User: The target is a ribosomal subunit interface protein from Rhodobacterales: MEAKMNIKVTGRNLKIGQCLISYVEHQLAQVSNKYLLKPVTARITFSKEKYEYKCEASLHLSSGLTANCAGTANQIYTCYQQSITRLDKILRRHKRKMKNHHNSREVLDV
The starting design is a 77-residue minibinder: SEEEALELFFDALPEAAKEAEERGEEEFDEFFELFALEEENGSARMSVEFDPETRTVTATLRHDGRELTLTIPVPPQ

A model of the two together, with the target as the first chain:
Amino acid sequence: MEAKMNIKVTGRNLKIGQCLISYVEHQLAQVSNKYLLKPVTARITFSKEKYEYKCEASLHLSSGLTANCAGTANQIYTCYQQSITRLDKILRRHKRKMKNHHNSREVLDV
Amino acid sequence: SEEEALELFFDALPEAAKEAEERGEEEFDEFFELFALEEENGSARMSVEFDPETRTVTATLRHDGRELTLTIPVPPQ
């Protein structure tokens, strides 16, 4: 009934722990449920360059939309949080565009 | 249940991390590094417990004789 998203969490020159993987899966499920979107695949890639971590996120929706974003910080949690926050903004904007196509934006109840 | 406690922890973690970063708490950084990265002897094992009287969750990471604990509040909802 519910289509599960295929989530791949990987590290380039990093070994990502099971705790972080579970956390990422939890958050991606929450974001997709929040906007009633049907994601097909998600790829989250962590990497470290010298003293900075990078988290790249790519989400493919059944509608054909691909959302791409990234975060960077000197702490791994912070770079992930930047990426997920940016992803949320992209999906929110996408959801609003879908709503505007179906409904008038200037429906006034004043 | 342990699954419910884990979900509460995951839901509460973003705000708790923001507050810890603002205070410069090194213990949170150390916890999250063990939380996020697998060392050569495998991933840390995590257990989570919710205390309904204080409305806090306590996560304990254990790896290779090392034990780190983080307790954070769960907002009322």
How does it sit on the target?

Model: The binder's first helix lies against target S22, Y23, H26 and Y77. Its second helix meets target C19, L20, Y23 and the Q75–Y77 stretch, while binder A36 and E38 make backbone hydrogen bonds to a target loop at G17 and K15. All structures here are computed, as is every verdict on whether binding rises, falls or holds. Each mutant is compared with the parent, the best design up to that point.

User: Binder F10 touches target S22, Y23 and H26, and binder F32 touches I76 and Y77. True or false: F10Y with F32E would cost some binding.

Model: True, binding is predicted to drop. Y10 keeps Y23 and H26 but loses S22, and binder D11 loses its hydrogen bond to H26. E32 hydrogen-bonds to the backbone of target I76 and Y77, which may be poor compensation for a hydrophobic ring, though either swap could be responsible.

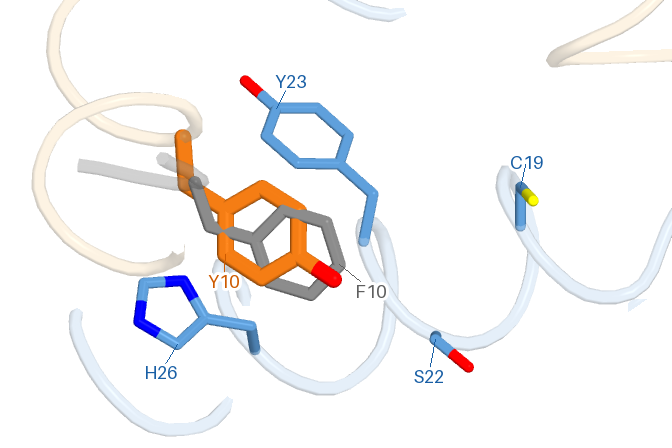
F10Y beside target C19, S22, Y23 and H26, with the old side chain gray, the new one orange and the target's residues blue. Only one of the repeated predictions is pictured each time, with dashes for its possible hydrogen bonds; some don't hold up in repeat predictions, and the text doesn't count them.

User: Binder F35 rests against target C19, L20 and Y23, and binder M46 against C19. Does F35W with M46F make a better binder?

Model: No, a worse one in the prediction. Both new rings keep those neighbors, but the backbone hydrogen bond from position 35 to target L20 disappears, as do the bonds from binder E38 to K15 and S43 to Q18. The added bulk near C19 may push the binder's loop away.

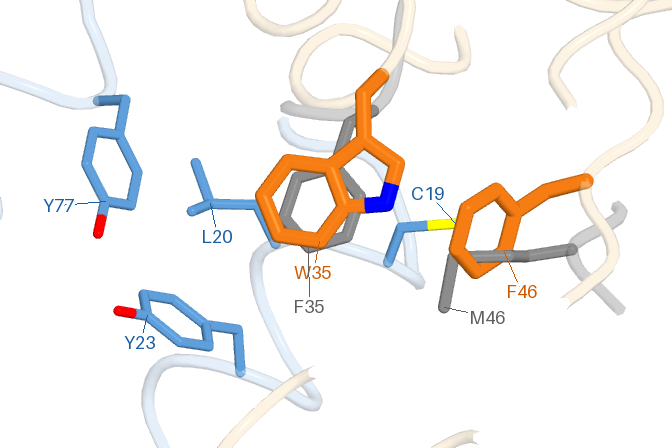
F35W and M46F near target C19, L20, Y23 and Y77.

User: Binder F32 covers target I76 and Y77, and binder E38 lies along K15. Suppose someone swapped in F32G and E38K. Would that be an upgrade?

Model: No, a large predicted downgrade, with no reliable bound arrangement. Glycine removes the ring and tends to loosen a helix, while lysine puts a positive charge beside target K15. Either could do the damage.

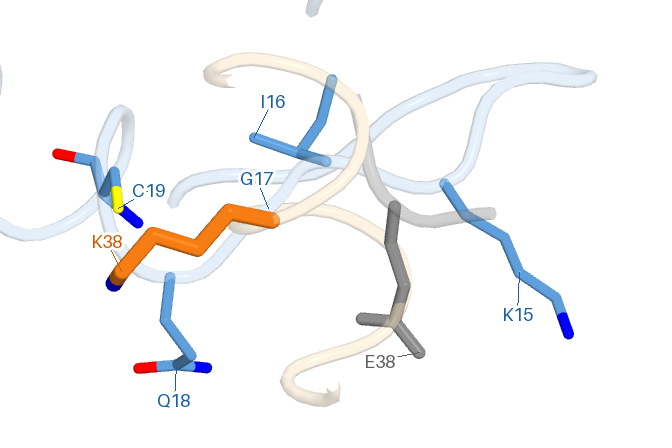
E38K laid onto the parent's pose, near target K15, I16, G17 and Q18.

User: Binder L37, in the loop after the second helix, touches target I76. In short, what is the expected effect of L37F?

Model: Essentially none is expected, so the parent stays. The ring reaches target L14, I16 and Y53 as well as I76. There seems to be room here, but more contacts do not automatically improve a design.

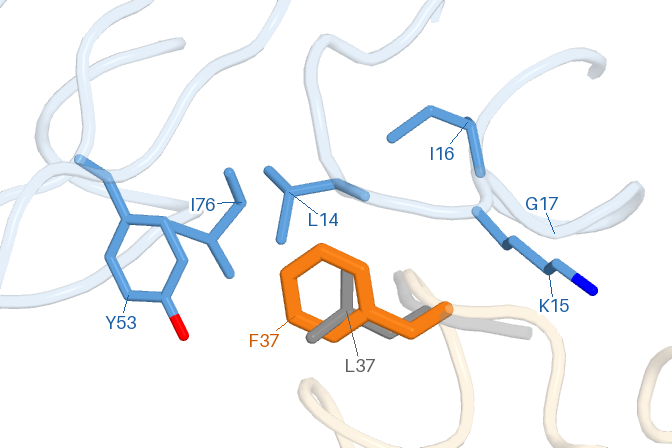
L37F among target L14, I16, Y53 and I76.

User: Binder E21 only grazes target T78, while F32 sits against I76 and Y77. True or false: E21H with F32R would outperform the parent.

Model: False, it is predicted to underperform. H21 makes no lasting contact. R32 hydrogen-bonds to target Q75 and keeps Y77 but gives up I76. A charged residue probably suits this hydrophobic patch poorly, although E21H may contribute.

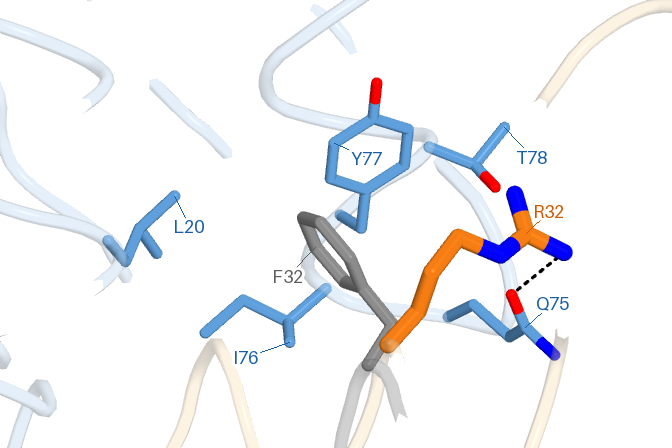
F32R near target L20, Q75, I76 and Y77.

User: Binder F35 has target C19, L20 and Y23 around it. True or false: F35H alone would cost binding.

Model: True, the predicted loss is large, and the binder has no trustworthy placement. Histidine is smaller and more polar, so it probably fills this greasy site badly. Taken with the tryptophan mutant, this suggests that both size and hydrophobicity matter.

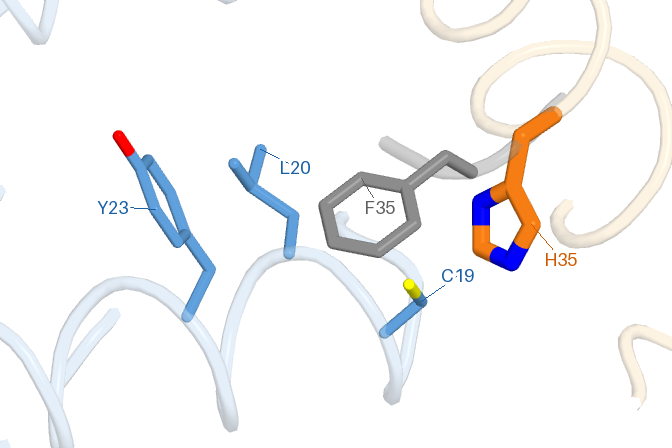
F35H beside target C19, L20 and Y23.

User: Binder A36 touches target L20 and I76 and bonds to the G17 backbone, and L37 touches I76. Does A36P with L37P make a better binder?

Model: No, a far worse one by prediction, with no dependable complex. Proline lacks a backbone NH and restricts the chain, so two in a row probably distort the segment that pairs with the target loop.

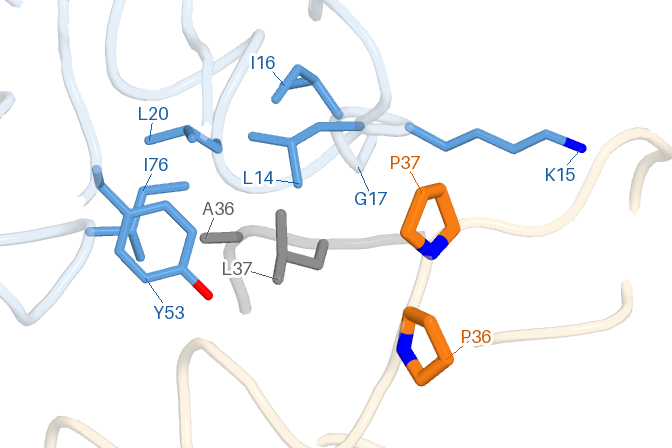
A36P and L37P laid onto the parent's pose, near target K15, G17, L20 and I76.

User: Binder D29 hydrogen-bonds to target Q75, and binder S43 to the backbone of Q18. Suppose someone swapped in D29F and S43D. Would that be an upgrade?

Model: Yes, a predicted upgrade, and this mutant becomes the parent. F29 lies against target Q75 and Y77, while D43 has no persistent partner. Binder F32 now also reaches Y23 and E33 hydrogen-bonds to Y53, though F35 loses its backbone bond to L20. Extra aromatic packing around Y77 is a plausible cause, but the two swaps arrive together.

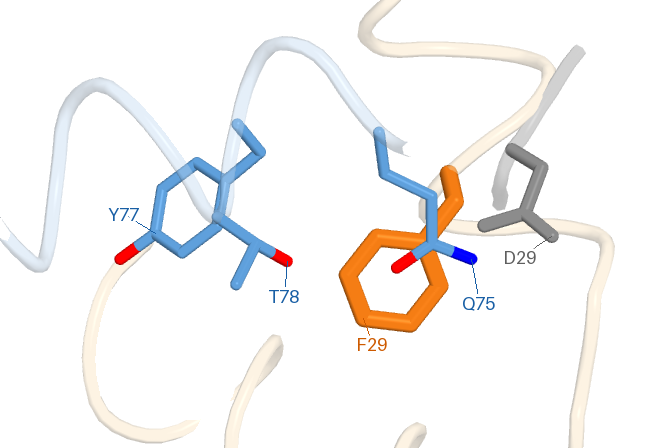
D29F beside target Q75, Y77 and T78.

User: Binder F29 now contacts target Q75 and Y77, and E38 still pairs with K15. Briefly, what should F29M with E38N do to binding?

Model: It is expected to diminish binding. N38 keeps the backbone bond to K15, but M29 touches only Q75. Binder F32 loses target L20 and Y23, and E33 loses its bond to Y53. The missing ring may unsettle the second helix, and losing the negative charge near K15 could matter too.

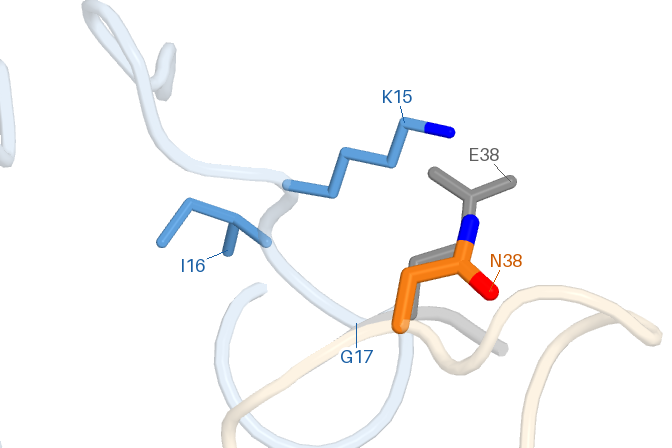
E38N beside target K15, I16 and G17.

User: Binder V74, in a loop near the C-terminus, has no regular contact with the target. True or false: V74A would outperform the parent.

Model: True, it is predicted to, and V74A is carried forward. A74 stays clear of the target as well, so the contacts do not explain the gain.

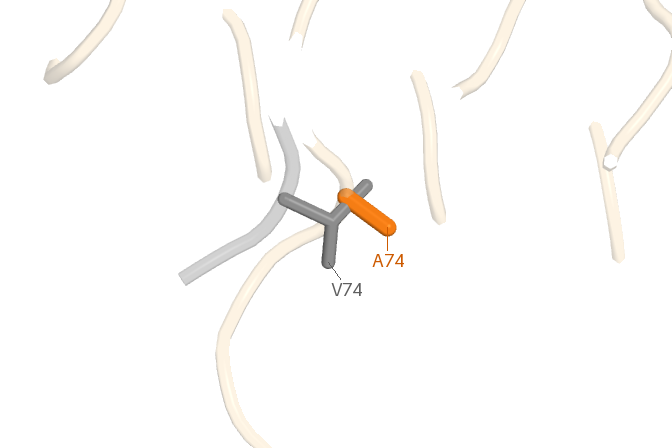
V74A, with no target residue close enough to be drawn.

User: Binder A36 sits against target L20 and I76, with its backbone bonded to G17. True or false: A36L would cost binding.

Model: True, and heavily: the prediction no longer settles on a convincing complex. Leucine is hydrophobic and comfortable in helices, so size is the likely problem. The gap beside L20 and I76 seems to fit little more than a methyl group.

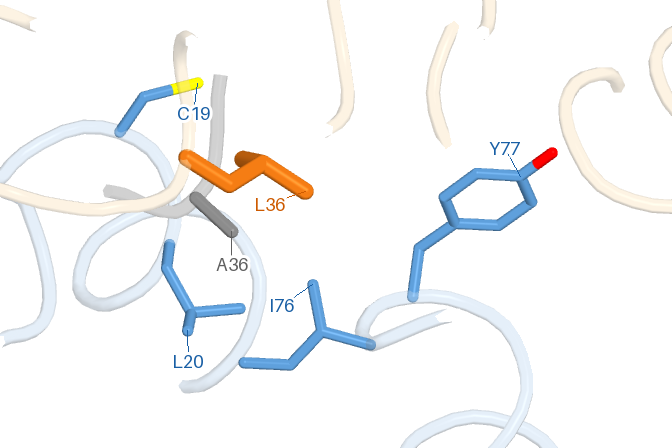
A36L near target C19, L20, I76 and Y77.

User: Does F29L, replacing the binder ring that touches target Q75 and Y77, make a better binder?

Model: No, it is predicted to be worse. Like methionine, leucine keeps Q75 but misses Y77, and again binder F32 loses L20 and Y23 while E33 loses Y53. Since this swap stands alone, it suggests that hydrophobicity is not enough at position 29 and that the ring's reach to Y77 matters.

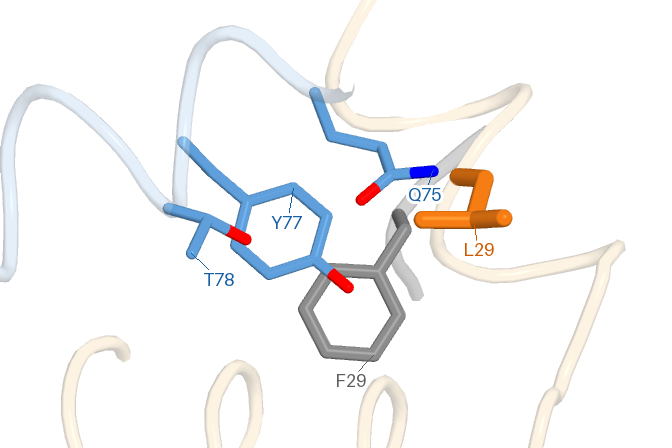
F29L beside target Q75, Y77 and T78.

User: Binder F32 spans target L20, Y23, I76 and Y77, and A36 meets G17, L20 and I76. Suppose someone swapped in F32Y and A36L. Would that be an upgrade?

Model: No, a steep predicted downgrade, without a credible binding position. A36L does that by itself, so this mutant says little about tyrosine at 32, except that it offers no rescue.

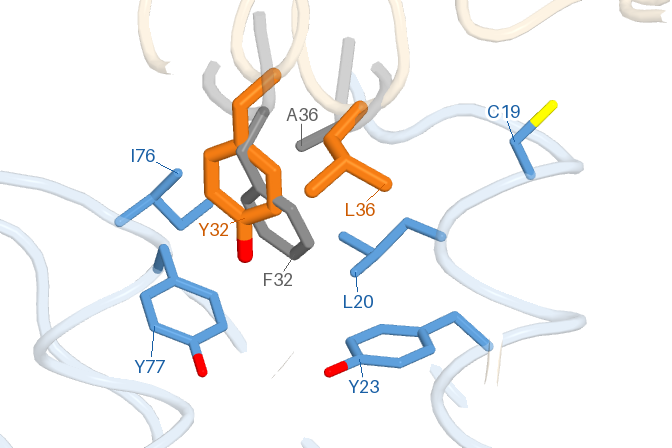
A36L and F32Y near target L20, Y23, I76 and Y77.

User: Binder F29 leans on target Q75 and Y77, and E38 on K15. What is the expected effect of F29M with E38A?

Model: It is expected to diminish binding greatly, and no firm placement emerges. F29M with E38N, made before V74A, still docked, which hints that the side chain at 38 helps hold the loop against K15. No mutant changes that position alone, so this remains tentative.

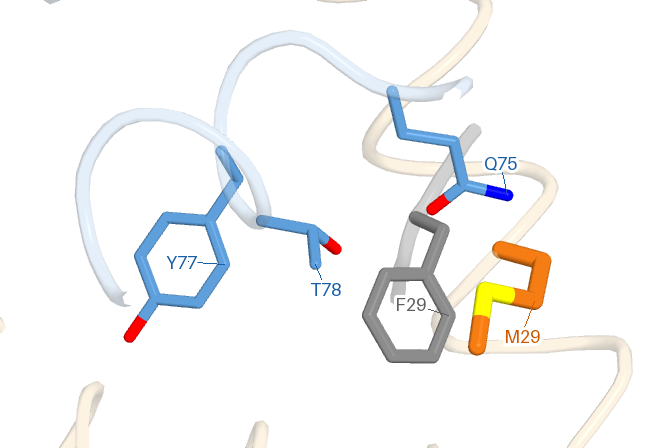
F29M beside target Q75, Y77 and T78.

User: True or false: A36N, replacing the binder methyl group next to target L20 and I76, would outperform the parent.

Model: False, it is predicted to fall far short. N36 keeps both contacts and the backbone bond to G17, but binder E38 loses its bond to K15 and M46 leaves C19. As with leucine, a larger side chain probably crowds the site, and here it also puts a polar amide against hydrophobic neighbors.

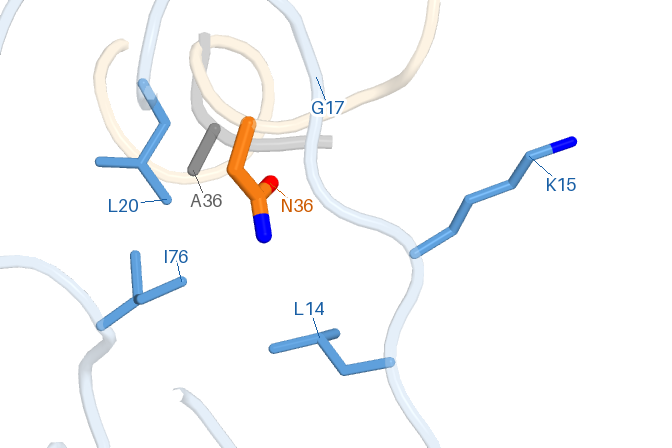
A36N among target K15, G17, L20 and I76.

User: Binder D11 hydrogen-bonds to target H26 and Q30, while binder E33 bonds to Y53 and touches I76. True or false: D11E with E33S would cost binding.

Model: True, a loss is predicted. E11 merely brushes H26, S33 hardly reaches I76, and their hydrogen bonds are gone. Binder E7 also leaves H26. One side chain may be too long and the other too short, though their shares cannot be separated.

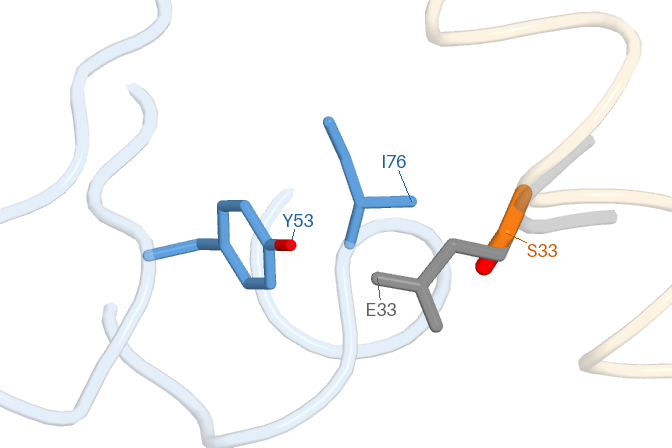
E33S near target Y53 and I76.

User: Neither binder E27, in the second helix, nor R45, in the first strand, stays in touch with the target. Does E27R with R45E make a better binder?

Model: Yes, it is predicted to, and both swaps are kept. Neither new residue engages the target, but binder L37 regains I76, and D43 touches G17 and hydrogen-bonds to the Q18 backbone. The charge reversals may help indirectly by settling that loop. Similar contacts appear in weaker mutants, however, so they do not establish the cause.

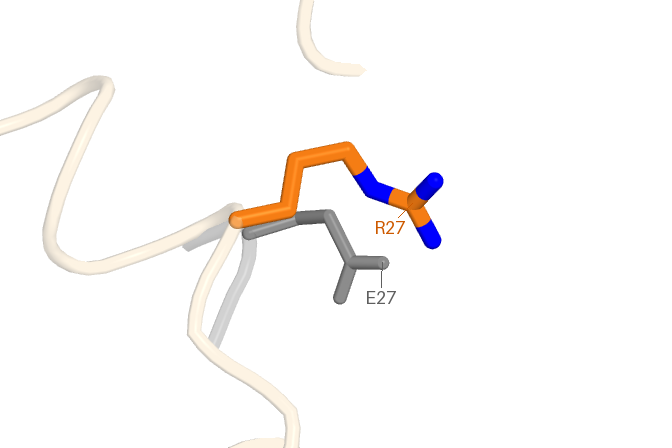
E27R, with no target residue close enough to be drawn.

User: Which design comes out best overall?

Model: The one carrying E27R, D29F, S43D, R45E and V74A. It is predicted to bind far better than the start, and its interface is modelled with confidence.
Its sequence is: SEEEALELFFDALPEAAKEAEERGEERFFEFFELFALEEENGDAEMSVEFDPETRTVTATLRHDGRELTLTIPAPPQ

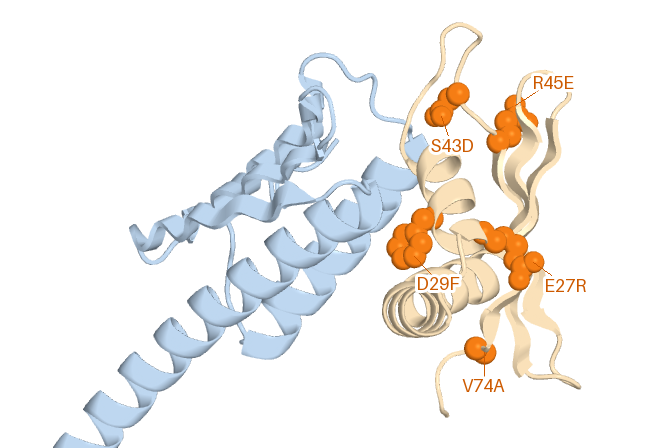
The whole final complex, with the target pale blue, the binder pale orange and the side chains that differ from the start as orange spheres.

User: What does this target want from a binder?

Model: The predictions favor phenylalanines over its hydrophobic face: binder F35 against target C19, L20 and Y23, F32 bridging L20, Y23, I76 and Y77, F29 reaching Q75 and Y77, and F10 beside Y23 and H26. The evidence is cleanest for 29 and 35, since 10 and 32 change only alongside other swaps.

They also favor a tiny side chain at binder 36, where alanine lets the backbone meet target G17, and E38 paired with K15. Position 37 accepts leucine or phenylalanine. Around the rim, the favored design keeps D11 for target H26 and Q30, and E33 for Y53.

The changes to avoid, by these predictions, are bulk at 36, prolines at 36 and 37, histidine at 35, aliphatic replacements for F29 and, less certainly, charge or glycine at 32. Positions away from the interface deserve attention too, since swaps there bring predicted gains without touching the target.